# Nanobody substitutions against an ABM domain-containing protein

The target is an ABM domain-containing protein from Actinomycetota.

Target sequence: MFVITRHTCPEQPEFLVNVKKMVAVLAKEPGFIEVLVGRSPDDAQTLVIVQKWDSIGNARRALNSGKNRMDVWPVMSSAQDEPTMFETLFEFKDGFGTDFESVLNQN

Starting nanobody (both chains numbered sequentially): QVQLQESGGGLVQAGGSLRLSCAASGSIASYAITTWYRQAPGKQREWVATMYGNWLMMYASSVEGRFTLSRDNAKNTVYLQMNSLKPEDTAVYYCNLRQRGVDYWGQGTQVTVSS

The predicted pose of the binder on its target:
């Protein structure tokens, strides 16, 4: 699964320092896989943070853990009001495709 | 247009509990951002708590551990559970909803905590 947040950020070097501090604490949590931080070429003040986790539950626990709040809140409090949590449906990596069963469609 | 109505305020003894509701007249997106503020007489408005969809909850240090955010999407309602209430929690509590860049405000609900 992955977590996507968009941020309008006029102070990008300071924001990226804060993102790296957040990643350092999240990377110690169960279920953390990877993070990418990107800047939009179409809107240079827009940054995106893409977090990959093994489950929605582990992502939520890590983001809401009291021990992590000093490093999570300064970054994630500026997230735009958009859909954020995504289940992975398909992944193509290292020449292999993997389909994932959707929890939202299970019956 | 979304309209918000806060409810659940009232008079309570110190150590007591109240649950505030922020009910929307229209559909609330599950990713919407809901914020509670409070304002005591003669003081500036104070941030209390923010809920980012269902994935992040943030609390002011003065209320952390005592107040809990939750939501019921079927009822288009966000809740603030307030436990272990103190006289300094006395204020008018306001709900804000941010959805697609638009802010919506309620009229507030009075909470009074007697010692």

All structures and effects described here are computed, and none rests on a binding measurement.

## R98->M

Binder R98, in CDR3, only grazes target D81. Upon R98->M, the complex is predicted to form far less readily, and the starting design stays. The mutant has no reliable binding geometry. Losing a positive charge near D81 may matter, but so faint a contact hardly explains the effect.

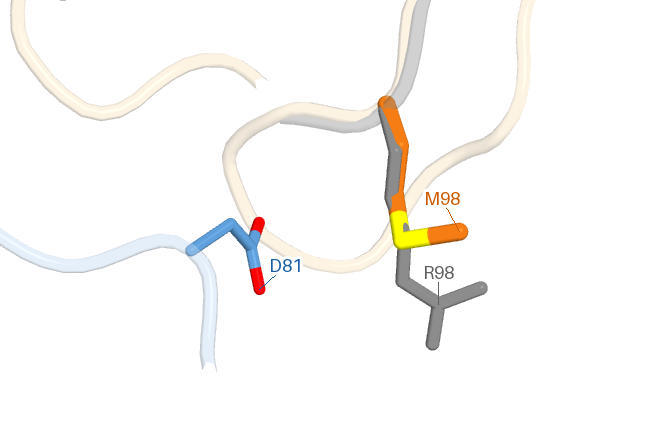
R98->M overlaid on the earlier pose near target D81, with the old side chain gray, the new one orange and target residues blue. Only one of the repeated predictions is pictured each time, with dashes for its possible hydrogen bonds; the text goes by what most predictions agree on, which may be fewer bonds.

## I33->R + G53->F

Binder I33 (CDR1) rests against target D81, while G53 (CDR2) has no stable contact. Together, the substitutions are predicted to favor binding strongly, and this mutant becomes the best design so far. R33 adds a salt bridge to D81, and F53 covers target A79 and T84. Binder W55 trades target T5 and A79 for V3 and R60. Charge pairing and added buried surface could both contribute.

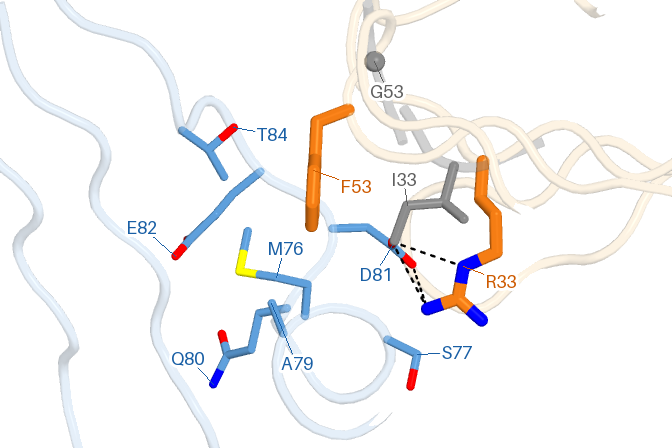
I33->R + G53->F with target A79, D81 and T84.

## Y59->H + R98->Y

Binder Y59 (CDR2) brushes target W73, and R98 brushes D81. The pair's predicted effect on binding is unfavorable, and it is dropped. H59 hydrogen-bonds to target R69 and packs against W73, while Y98 remains marginal. These gains do not explain the decline, though the charge at 98 is again lost.

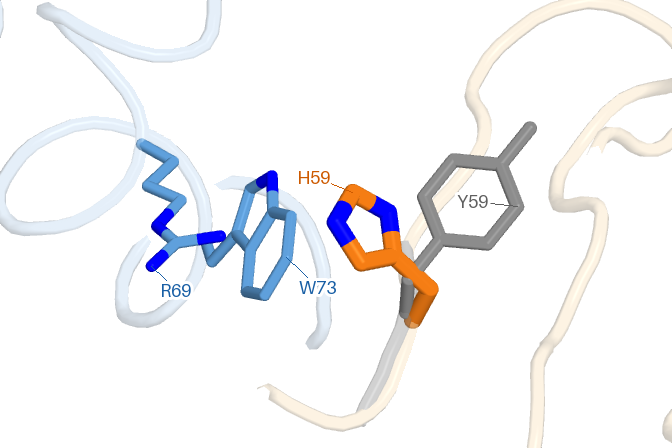
Y59->H with target R69 and W73.

## R33->S

Binder R33 packs against target D81 and forms a salt bridge with it. R33->S is predicted to be strongly unfavorable for binding, so arginine stays. Serine makes no lasting contact, probably lacking both the reach and the charge. A backbone hydrogen bond from binder G101 to D81 does not compensate.

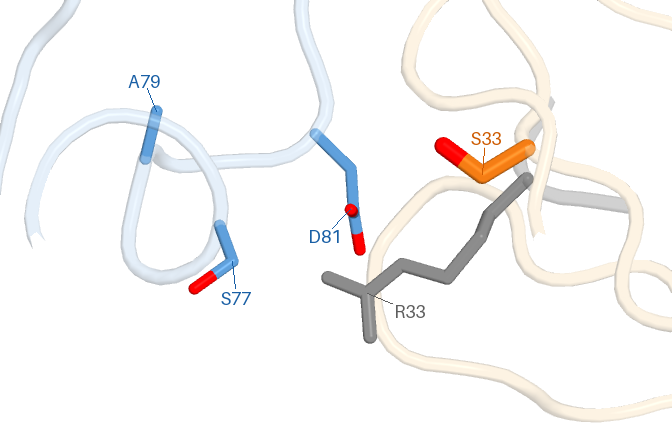
R33->S with target S77, A79 and D81.

## Y31->D + R33->Q

Binder Y31 (CDR1) lies across target D81, E82 and P83, beside the R33 salt bridge. With both substitutions, the modelled complex forms far less readily, and neither is kept. No dependable pose emerges. Adding a negative charge and removing a positive one plausibly suits this acidic loop poorly.

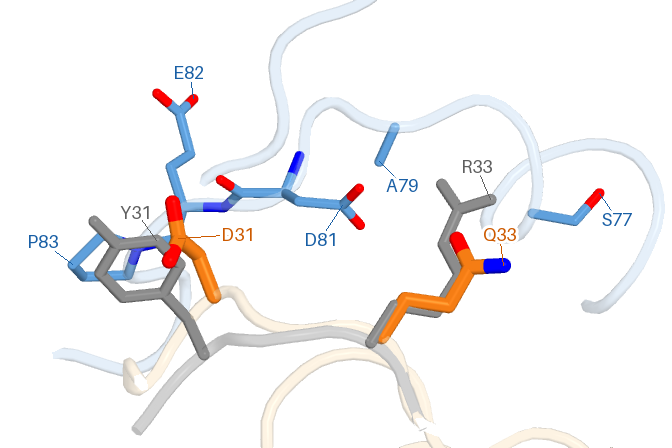
Y31->D + R33->Q overlaid on the earlier pose near target D81, E82 and P83.

## F53->G alongside Y52

Binder F53 covers target A79 and T84. Taken on its own, the return to glycine is predicted to disfavor binding strongly, and F53 is retained. Position 53 loses its contacts, the pose shifts, and the R33–D81 salt bridge breaks despite new hydrogen bonds elsewhere. The ring may help hold R33 in position for that bridge.

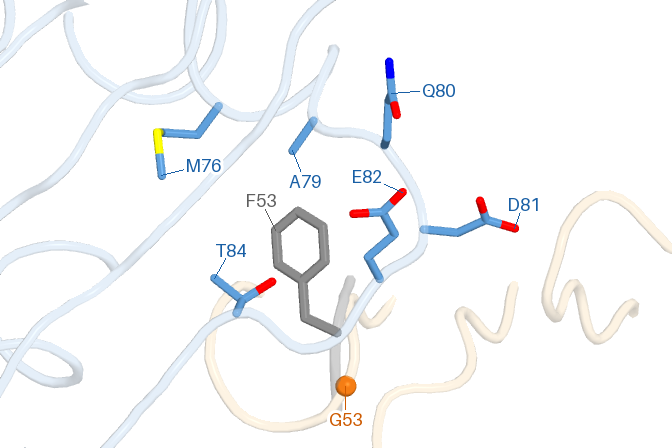
F53->G with target A79, D81 and T84.

## R33->I + Y52->R

Binder R33 pairs with target D81, and Y52 (CDR2) leans on target S77. The computed effect of the pair is highly unfavorable, and it is discarded. The nanobody finds no convincing pose. Loss of the salt bridge is a likely factor, and the share due to R52 is unresolved.

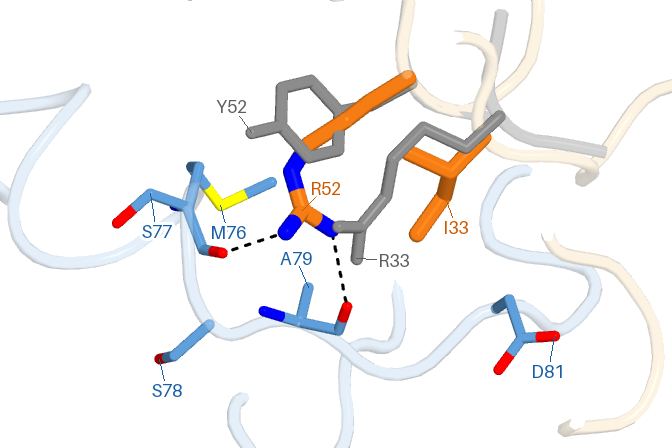
R33->I + Y52->R with target S77, A79 and D81.

## Y52->L

Binder Y52 packs against target S77, in a helix. Y52->L is predicted to be favorable for binding and joins the best design so far. Leucine keeps that contact, binder R33 gains a hydrogen bond to the S77 backbone, and binder L56 reaches target N64. A smaller nonpolar side chain may let its neighbors settle closer.

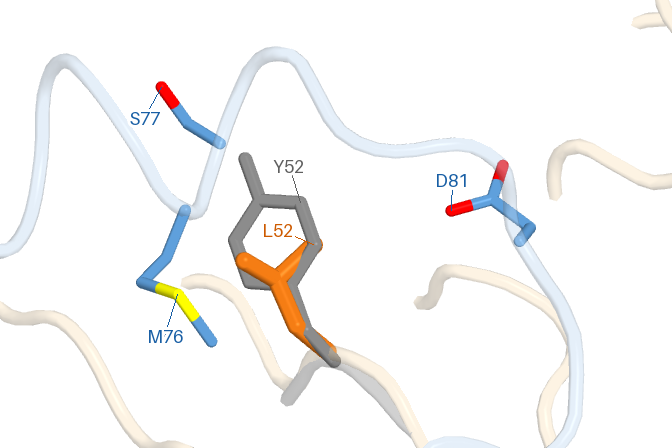
Y52->L with target M76, S77 and D81.

## L52->Q + W55->Y

Binder L52 touches target S77. Binder W55 (CDR2) packs against target V3, R60, L63, M76 and M85 and hydrogen-bonds to T84 and, through its backbone, N64. Upon both substitutions, the complex is expected to form less readily, so neither is adopted. Q52 trades its packing for a hydrogen bond to the M76 backbone. Y55 keeps both hydrogen bonds but loses V3 and M76. Reduced nonpolar contact at either position could be responsible.

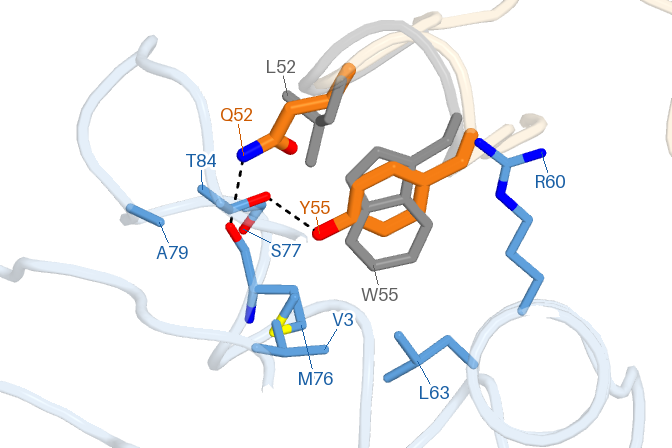
L52->Q + W55->Y with target V3, M76, S77 and T84.

## F53->G alongside L52

Binder F53 still covers target A79 and T84, now next to leucine. On its own, F53->G appears to disfavor predicted binding here too, and it is not kept. Binder W55 picks up packing with target T5, A79 and T84 but leaves R60, and L52 leaves S77. Tryptophan seems to fill the vacated space only at a cost elsewhere.

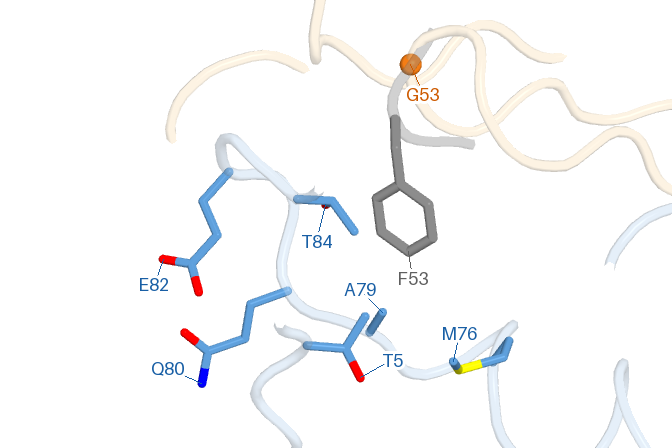
F53->G with target T5, A79 and T84.

## L52->Q

Binder L52 sits against target S77. The modelled effect of L52->Q alone is unfavorable, and leucine stays. Glutamine again bonds to the target M76 backbone, while binder L56 loses target L63 and N64. The hydrogen bond apparently does not repay the lost packing, and this substitution could account for the decline seen with W55->Y.

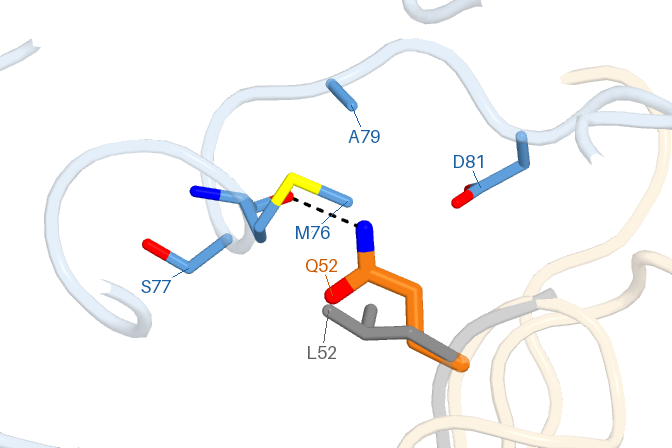
L52->Q with target M76 and S77.

## F53->L

The ring of binder F53 spans target A79 and T84. F53->L is computed to be very unfavorable for binding and is set aside. Leucine reaches only T84. Hydrophobicity alone thus seems insufficient, and the broad, flat ring probably matters.

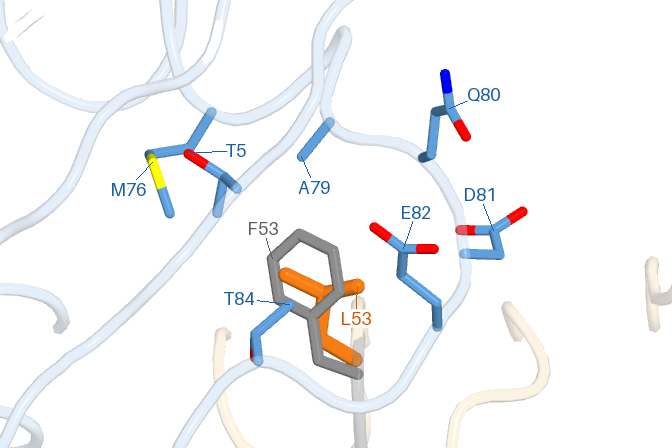
F53->L with target A79 and T84.

## M58->G

Binder M58 (CDR2) packs against target W73 and S77. Upon M58->G, the complex is predicted to form more readily, giving a new best design so far. Glycine scarcely touches target R69 and W73, but binder M57 gains a backbone hydrogen bond to R69 and Y59 packs against it. Removing the side chain likely lets this stretch approach the target helix.

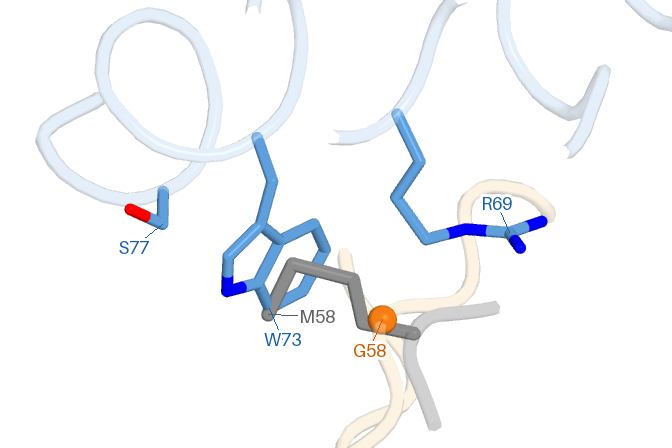
M58->G with target R69, W73 and S77.

## L52->Y + F53->T

Binder L52 now contacts target W73 and S77, and F53 contacts T5, A79 and T84. Together, the substitutions are expected to disfavor binding strongly, and both are dropped. Y52 packs against W73, A79, Q80 and T84, while T53 keeps only T84. They hydrogen-bond to the target backbone at Q80 and E82, respectively. These bonds apparently cannot replace the original packing, though neither substitution is isolated here.

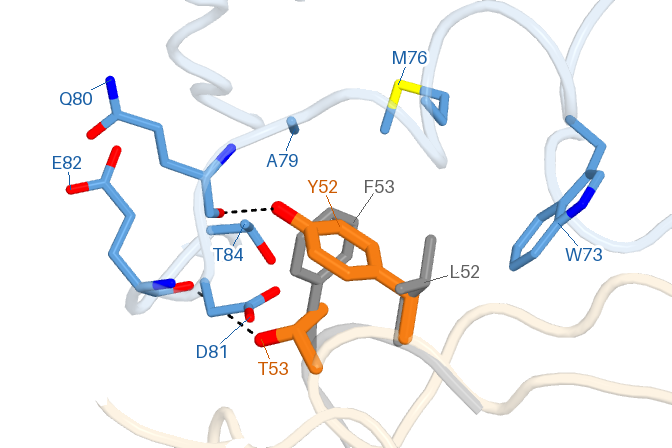
L52->Y + F53->T with target W73, A79, Q80, E82 and T84.

## Y31->K

Binder Y31 lies along target D81, E82 and P83. The predicted effect of Y31->K is strongly unfavorable, so tyrosine remains. Lysine touches the same residues without forming a salt bridge, and binder R33 loses its D81 packing and a hydrogen bond to the target A79 backbone. The ring may support this loop contact in a way a flexible charged chain cannot.

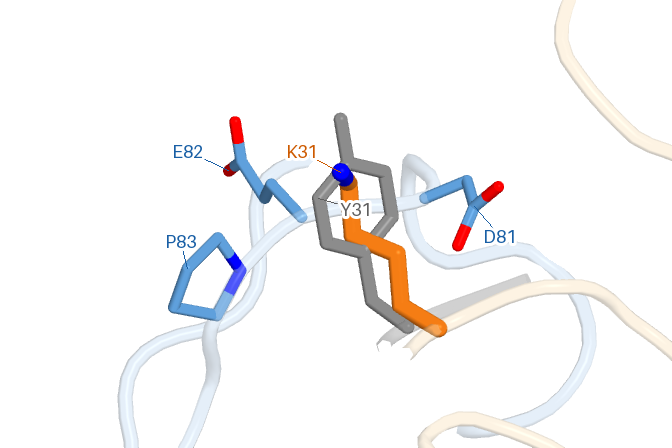
Y31->K with target D81, E82 and P83.

## G58->L

Binder G58 makes only glancing contact with target R69 and W73. G58->L is predicted to be highly unfavorable for binding, and glycine is kept. Leucine packs against both residues, but binder W47 loses W73, and M57 and Y59 lose their R69 contacts. Like methionine, it seems to hold its neighbors away from the helix.

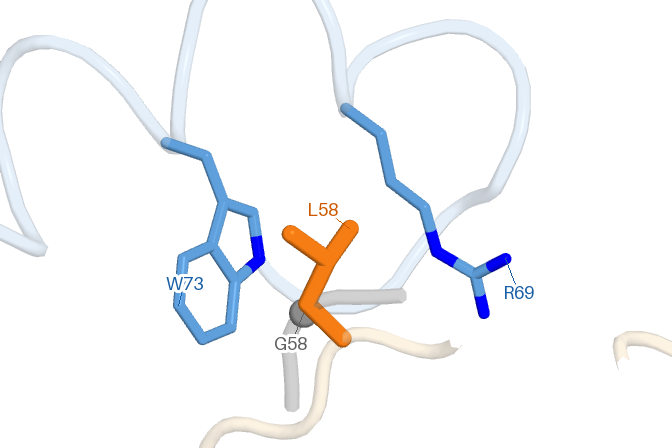
G58->L with target R69 and W73.

## L56->V + Y59->Q

Binder L56 (CDR2) contacts target L63, W73 and M76, and Y59 rests on R69. With both substitutions, the modelled complex forms much less readily, and neither is carried forward. The shorter V56 misses L63, Q59 hardly reaches R69, and binder E64 stops packing against R69. Thinner packing at either site may be the cause.

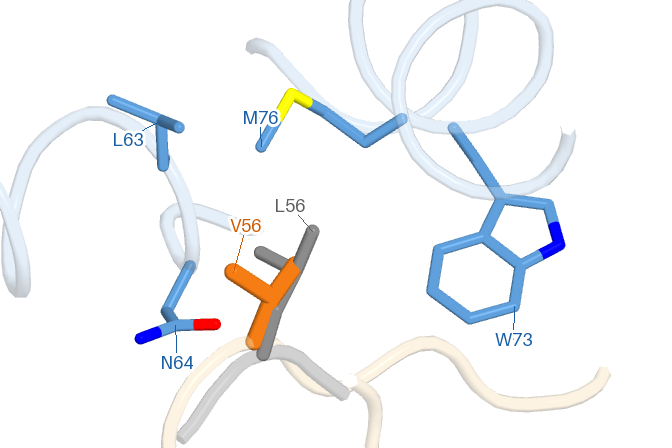
L56->V with target L63, W73 and M76.

## F53->H + G58->H

Binder F53 covers target T5, A79 and T84, while G58 just skims R69 and W73. Together, the histidines are predicted to disfavor binding strongly and are not adopted. No credible pose results. A more polar ring at 53 and bulk at 58 are both plausible causes.

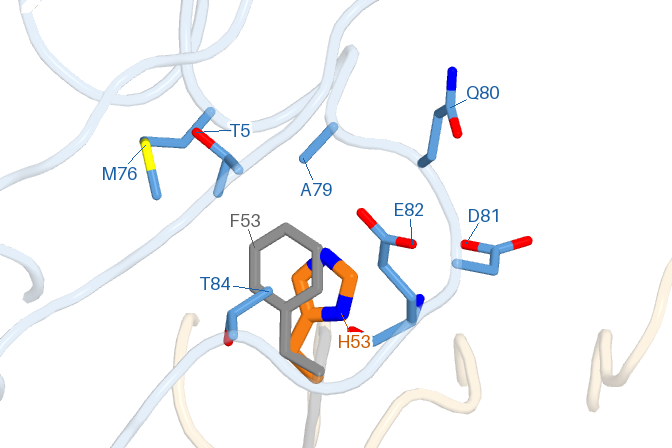
F53->H with target T5, A79 and T84.

## The best design and what the target wants

The best design carries I33->R + Y52->L + G53->F + M58->G. It is predicted to bind far better than the starting nanobody, with a confidently modelled interface.

Final sequence: QVQLQESGGGLVQAGGSLRLSCAASGSIASYARTTWYRQAPGKQREWVATMLFNWLMGYASSVEGRFTLSRDNAKNTVYLQMNSLKPEDTAVYYCNLRQRGVDYWGQGTQVTVSS

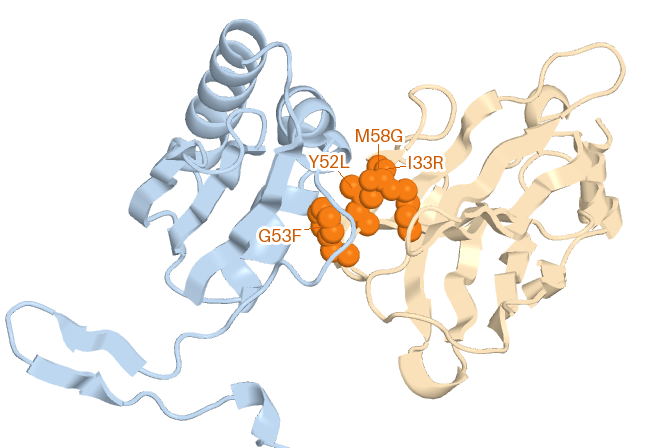
The final complex, with the target pale blue, the binder pale orange and side chains that differ from the start as orange spheres.

At the target's acidic loop, the predictions favor arginine at binder position 33 to pair with D81, and tyrosine at 31 to lie across D81, E82 and P83. They also support keeping binder R98, for reasons its contacts leave unclear.

In CDR2, they favor nonpolar side chains of the right shape: leucine at 52 against target W73 and S77, and phenylalanine at 53 over T5, A79 and T84. Binder W55 and L56 pack around target L63 and M76, although neither was varied alone. Glycine is preferred at 58, where it appears to let binder M57 and Y59 join framework E64 in engaging target R69.

The predictions argue against losing the charge at 33, removing the ring at 31 or 53, trading packing for a hydrogen bond at 52, and adding bulk at 58.